Designing a Minibinder for an Acidobacteriota Cytoplasmic Protein

The target is a cytoplasmic protein from Acidobacteriota, or possibly one domain of it.

Target sequence: MIRNADTAKHVSDLMHDIFRRIDESTQLVKKTCSAEEFAAYNKAIGRVLGAVVMDVMEPLYDQNPTLKPDNWD

Starting design, an 82-residue minibinder: MVSLEEIAEAIVKAIKKVPSKELAKYVVLEYLKKRIPALSGEMLDEIEKLLDKNWDEVYELVMKNDNKSAEAIAKYLKEKLQ

Predicted complex (target, then binder):
């Protein structure tokens, strides 16, 4: 997918930042919205983050194995 | 027919690839849907209920057991989904 190692590292860092920021949004929704709204939000976000893992991060780390997080495998 | 070991392997893979414990549960469900398309909606609903009720325990089994995580989760699923 991405052959440039420096670019691959920046994309990897971005994907982790996206997870962190989305995690923050789910906590906000949990605190400030109904249980039904929280559940619906998390199911939608699960689809988004599932695509990030399967379509971006997995191919990225297949191409750039040294960037893999410690617990990836 | 989809085996519990196949489901367990997918659960372990999804959890280990998500850096947030709280988000991992929801990513697991999408991962199962995409990686195991033969999985019935009824079984996916049962897994969702099990994960909702027991998430801390499931997460600890995955992170504690290193190379044997899938085996531990498969056994857990067998006991809980009977």

The binder lays its second helix across a largely helical face of the target, meeting the target's Leu49 and Met54 and the charged Arg47 and Glu58. The binder loop preceding this helix reaches the target's Phe19, Asp23 and Trp72. All structures and effects described here come from computer prediction, not measurement. Each trial alters the best design so far, called the incumbent, and is compared with it.

Trial 1. Leu23Lys replaces a leucine in the binder's second helix that lies against the target's Asp23, Thr26 and Leu49. Introducing it is predicted to lower binding. The lysine forms a salt bridge with target Asp23 and reaches Ile22 and Ile45, while binder Val18 loses target Phe19. The bridge probably cannot repay the cost of putting a long, charged side chain among nonpolar ones.

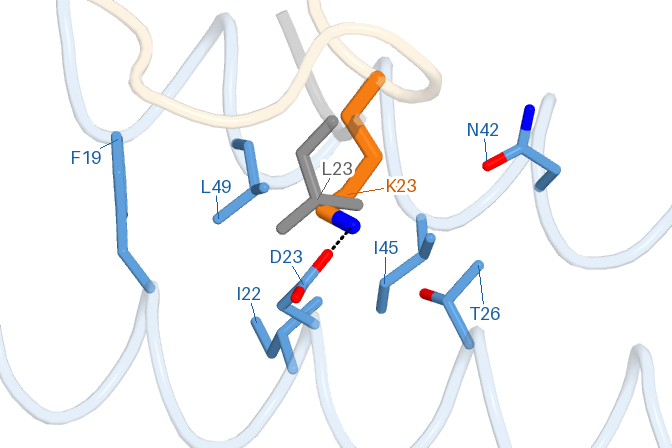
Leu23Lys near target Ile22, Asp23, Ile45 and Leu49, with the old side chain gray, the new one orange and target residues blue. Only one of the repeated predictions is pictured each time, with dashes for its possible hydrogen bonds; the text follows the consensus of the predictions, so the two can differ.

Trial 2. Lys17Arg alters a binder loop residue that touches the target's Val53 and Trp72 and pairs with Glu58. In this variant, the binder's predicted hold is stronger. Arginine keeps those contacts, adding a salt bridge to target Asp73 and a hydrogen bond to the Trp72 backbone. Its broad guanidinium group can apparently serve several partners at once. This variant becomes the incumbent.

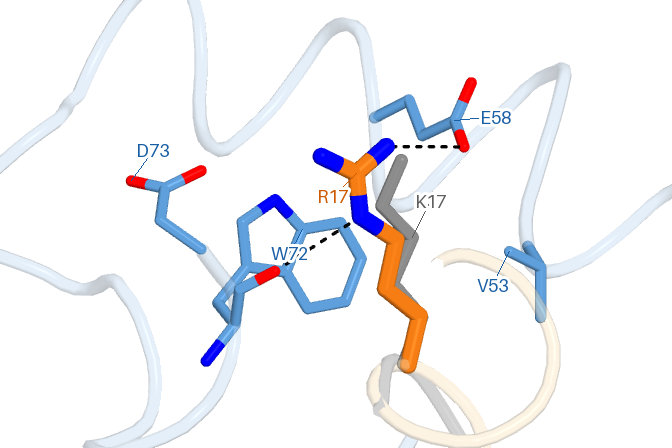
Lys17Arg with target Val53, Glu58, Trp72 and Asp73.

Trial 3. Glu30Val and Arg35Ile come together in the second helix, where Glu30 rests against the target's Arg47, and Arg35 touches the target's Met54 and pairs with Glu58. The variant is expected to bind far worse. Valine contacts Arg47 and Met54, but isoleucine only grazes Glu58. Each replacement removes a charge that complements the target, so either could be responsible.

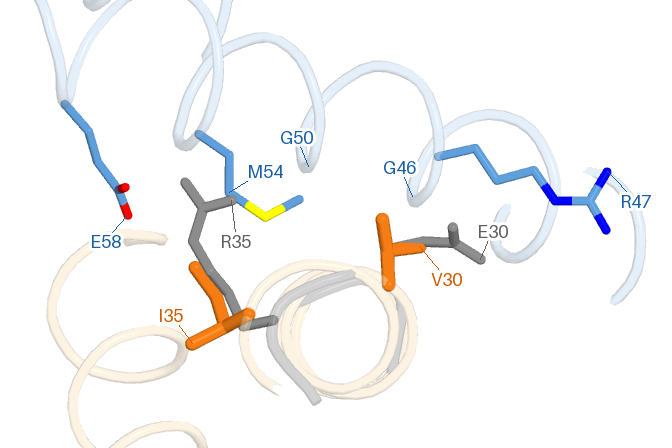
Glu30Val and Arg35Ile with target Arg47, Met54 and Glu58.

Trial 4. Arg35Met changes only the arginine that meets the target's Met54 and Glu58. Introducing it lowers computed binding. Methionine still touches Met54, but the salt bridge disappears and binder Tyr31 lies less closely against Glu58. A flexible nonpolar chain seems to do only part of arginine's job.

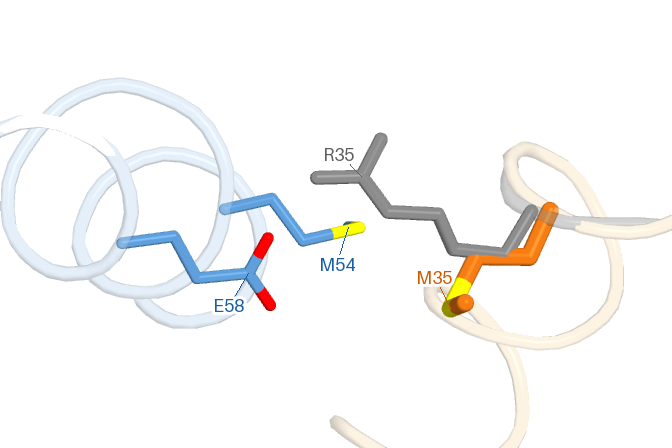
Arg35Met with target Met54 and Glu58.

Trial 5. Tyr26Val shrinks a binder residue lying against the target's Asn42, and Asp66Gly alters a loop position with no lasting target contact. The modelled hold is stronger. Valine keeps Asn42 and reaches target Gly46, binder Leu23 trades target Thr26 for Phe19, and Gly66 makes no steady contact. A compact side chain may let the helices sit closer, although the two effects cannot be separated. Both replacements enter the incumbent.

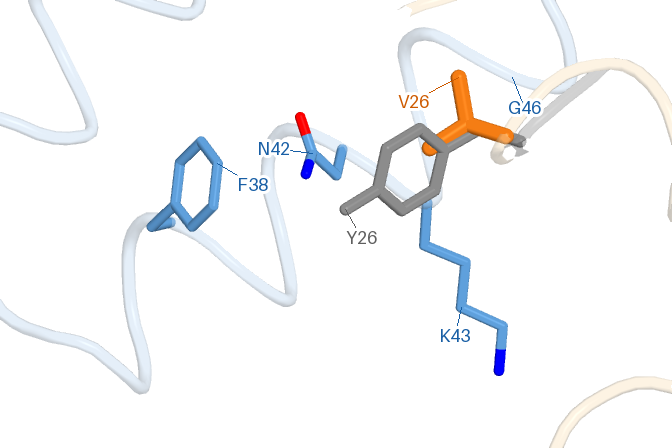
Tyr26Val with target Phe38, Asn42, Lys43 and Gly46.

Trial 6. Glu30Arg reverses the charge of the binder residue beside the target's Arg47. The variant is predicted to bind far worse. The new arginine still touches Arg47, bringing two positive charges together, and repulsion is the likely cause. With trial 3, this suggests that the glutamate's negative charge matters.

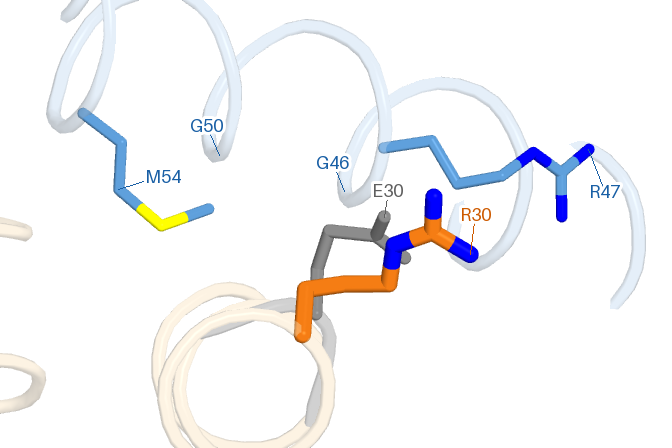
Glu30Arg with target Gly46, Arg47, Gly50 and Met54.

Trial 7. Lys34His and Arg35Tyr replace two binder residues that touch the target's Met54, the second also pairing with Glu58. Introducing them is expected to lower binding sharply. Both rings keep contact with Met54, and tyrosine hydrogen-bonds to Glu58. A neutral hydrogen bond is probably a poor substitute for the salt bridge, though the loss of charge at position 34 may contribute.

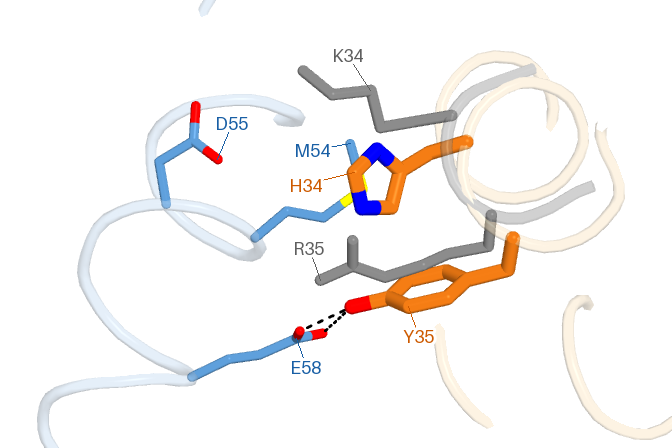
Lys34His and Arg35Tyr with target Met54, Asp55 and Glu58.

Trial 8. Val27Ile adds one carbon to the binder residue resting on the target's Leu49. The predicted hold is weaker. Isoleucine keeps Leu49 and reaches target Phe19, but binder Leu23 loses target Ile22. The extra bulk may displace its neighbour in an already filled patch.

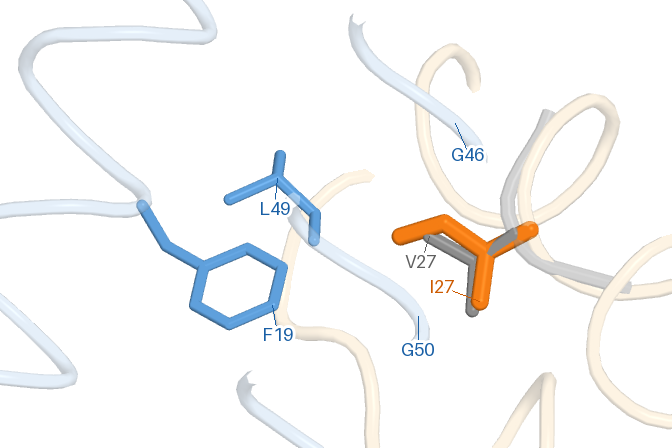
Val27Ile with target Phe19, Gly46, Leu49 and Gly50.

Trial 9. Glu22Asp shortens a binder residue that skims the target's Asp23 and Gln27, while Tyr31Phe removes a hydroxyl from a ring that touches the target's Met54 and hydrogen-bonds to Glu58. The variant is computed to bind far worse. The aspartate hydrogen-bonds to Gln27 but sits near the like-charged Asp23. The phenylalanine touches target Val53 and Met54 and loses Glu58. Repulsion, the missing hydrogen bond or both could explain the drop.

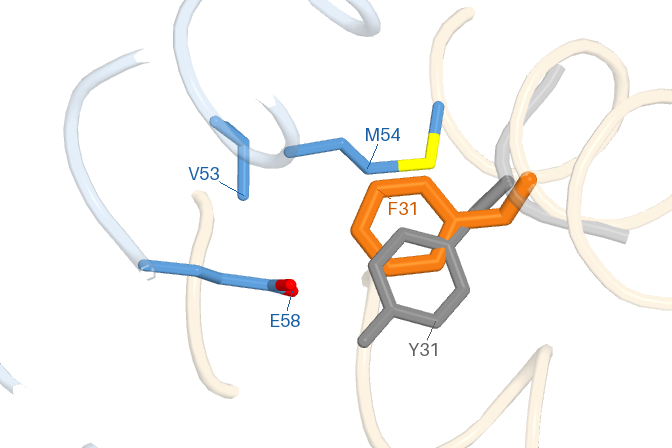
Tyr31Phe with target Val53, Met54 and Glu58.

Trial 10. Arg35Leu puts a branched nonpolar residue in place of the arginine contacting the target's Met54 and Glu58. Introducing it greatly lowers predicted binding. Leucine makes no lasting contact, and binder Tyr31 shifts from target Glu58 toward Val53. Unlike methionine, leucine fails even to keep Met54, which may explain its larger penalty.

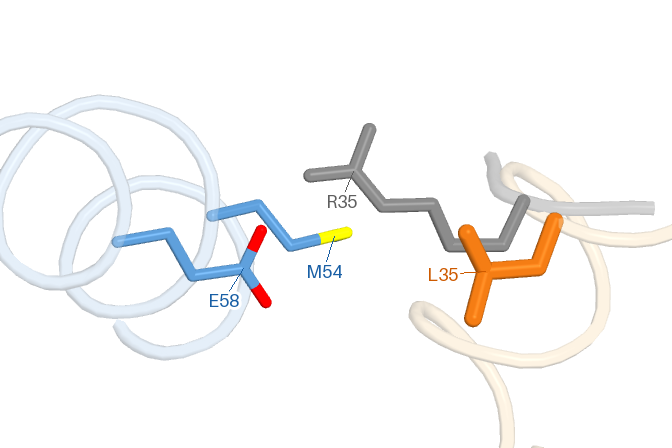
Arg35Leu with target Met54 and Glu58.

Trial 11. Pro19Ala replaces a binder loop proline touching the target's Phe19, and Leu23Phe enlarges the leucine that meets the target's Phe19, Ile22, Asp23 and Leu49. The modelled hold is much weaker. Alanine makes no steady contact, and the new ring gains target Thr26 and Ile45 but gives up Phe19. Losing the Phe19 contact from both positions is a plausible cause.

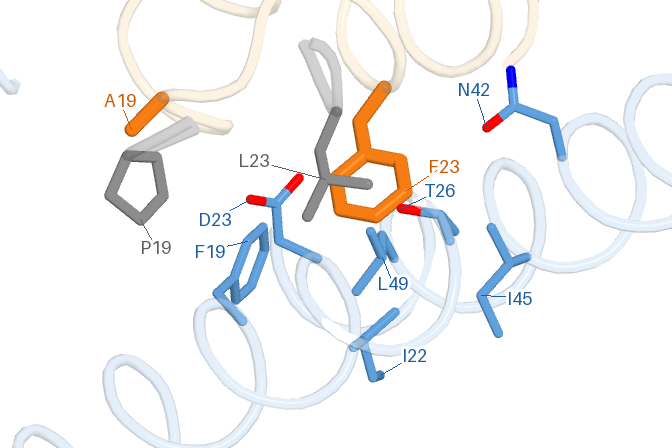
Pro19Ala and Leu23Phe with target Phe19, Ile22, Thr26, Ile45 and Leu49.

Trial 12. Leu23Phe is now paired with Glu22Thr, replacing both that leucine and the glutamate that brushes the target's Asp23 and Gln27. The variant is expected to bind worse. Threonine makes only glancing contacts, and the ring again trades target Phe19 for Thr26 and Ile45. Two losses sharing Leu23Phe cast suspicion on it. The milder loss here hints that binder Pro19 helps, but neither trial isolates one replacement.

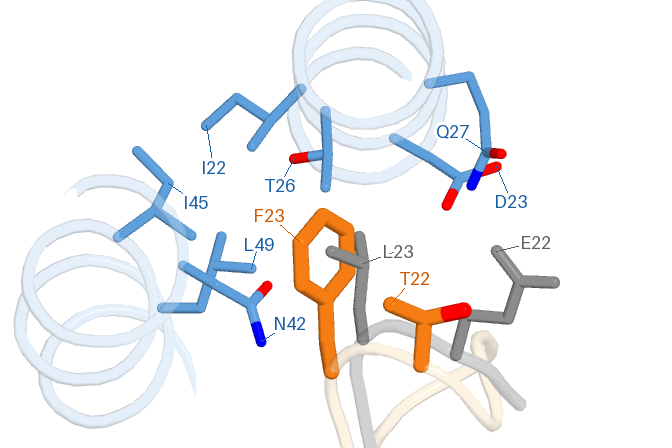
Glu22Thr and Leu23Phe with target Ile22, Asp23, Thr26, Gln27 and Ile45.

Trial 13. Lys34Arg changes a binder residue that lies against the target's Met54. Introducing it is predicted to raise binding. Arginine keeps that contact and adds a salt bridge to target Asp55, probably because its longer reach brings the charge within range. The incumbent takes on this replacement.

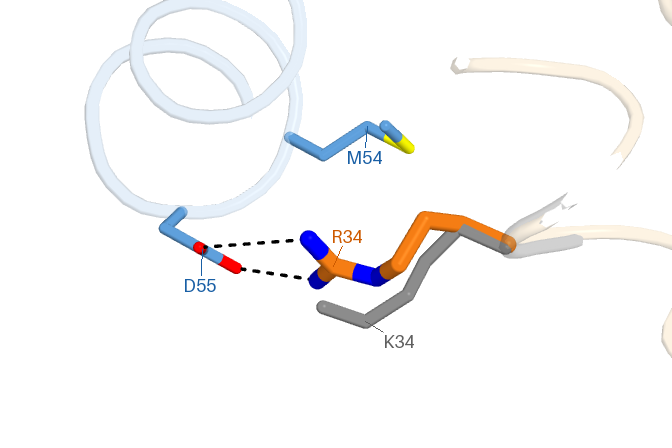
Lys34Arg with target Met54 and Asp55.

Trial 14. Glu22Ser replaces a binder residue loosely touching the target's Asp23, Gln27 and Lys30, and Ile36Leu changes a loop residue without steady target contact. The computed hold is stronger. Serine hydrogen-bonds to Asp23, while Leu36 still has no steady partner. Exchanging an acid for a small hydrogen-bond donor plausibly suits the target's aspartate, though Leu36 could contribute indirectly. Both are carried forward.

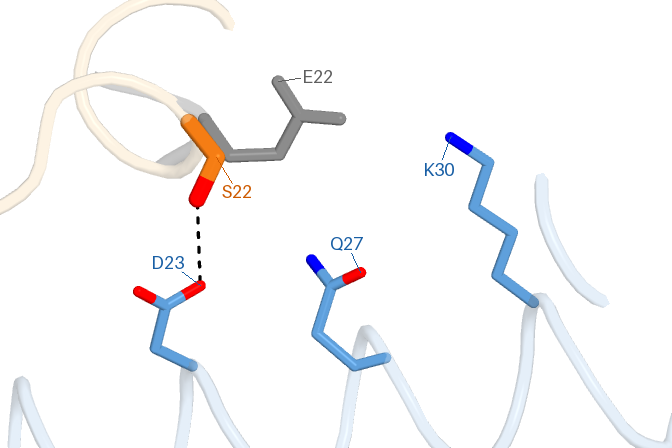
Glu22Ser with target Asp23, Gln27 and Lys30.

Trial 15. Leu23Tyr places a polar ring where leucine meets the target's Phe19, Ile22, Asp23 and Leu49. The variant is predicted to bind far worse. Tyrosine hydrogen-bonds to target Thr26 and the Ile22 backbone, but loses Phe19. Binder Ser20, Val26 and Glu30 also lose target Asp23, Asn42 and Gly46, respectively. Like lysine and phenylalanine, it extends toward target Ile45 and is probably too long to let its neighbours settle.

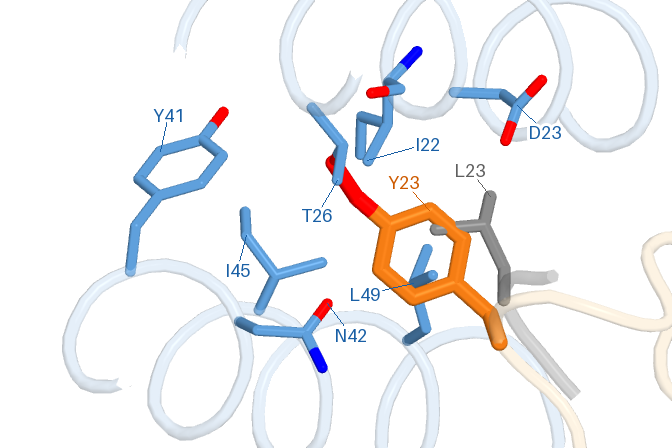
Leu23Tyr with target Ile22, Asp23, Thr26, Ile45 and Leu49.

Trial 16. Arg35Trp substitutes a large aromatic residue for the arginine at the target's Met54 and Glu58. Introducing it sharply lowers modelled binding. Tryptophan finds no lasting partner. Every replacement tried here forfeits the salt bridge, the likeliest common cause of their losses.

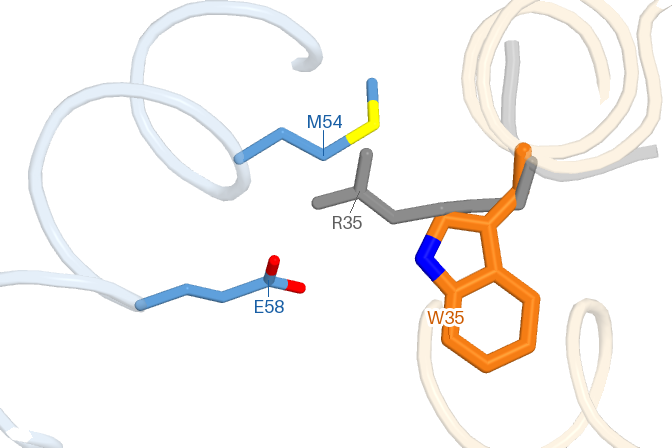
Arg35Trp with target Met54 and Glu58.

Trial 17. Arg17Lys alters the binder's link to the target's Glu58, Trp72 and Asp73, and Arg34Tyr alters its link to Met54 and Asp55. The expected hold is weaker. Lysine keeps the Glu58 salt bridge but loses Asp73 and the backbone hydrogen bond to Trp72. Tyrosine keeps Met54 but loses Asp55. The bonds gained in trials 2 and 13 are thus gone, and both replacements probably contribute.

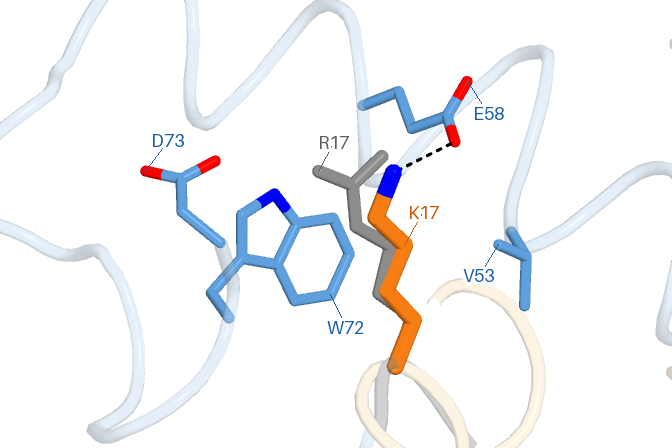
Arg17Lys with target Val53, Glu58, Trp72 and Asp73.

The best design is the incumbent from trial 14, carrying Lys17Arg, Glu22Ser, Tyr26Val, Lys34Arg, Ile36Leu and Asp66Gly. It is predicted to bind far better than the starting design, and its interface is modelled with confidence.

Final design: MVSLEEIAEAIVKAIKRVPSKSLAKVVVLEYLKRRLPALSGEMLDEIEKLLDKNWDEVYELVMKNGNKSAEAIAKYLKEKLQ

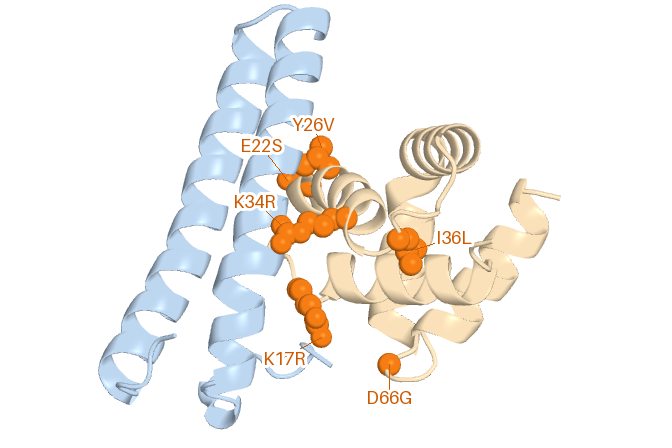
The final complex, with the target pale blue, the binder pale orange and side chains that differ from the start shown as orange spheres.

The predictions favor a binder that matches the target's charges around a compact nonpolar centre. Arginines at binder positions 17, 34 and 35 engage the target's acidic Asp55, Glu58 and Asp73, and binder Tyr31 adds a hydrogen bond to Glu58. Positions 31, 34 and 35 also cover target Met54. Facing target Arg47, the preference reverses, and binder position 30 does best as glutamate.

In the centre, the predictions favor binder Pro19, Leu23 and Val27 against the target's Phe19, Ile22 and Leu49. Valine at binder position 26, over target Gly46, and serine at 22, beside target Asp23, also appear suitable, although each arrived with a second replacement. They disfavor larger side chains at binder positions 23 and 27, uncharged ones at 35, and like charges facing target Arg47 or, less certainly, Asp23. A new hydrogen bond or salt bridge appears to help only when the surrounding fit survives.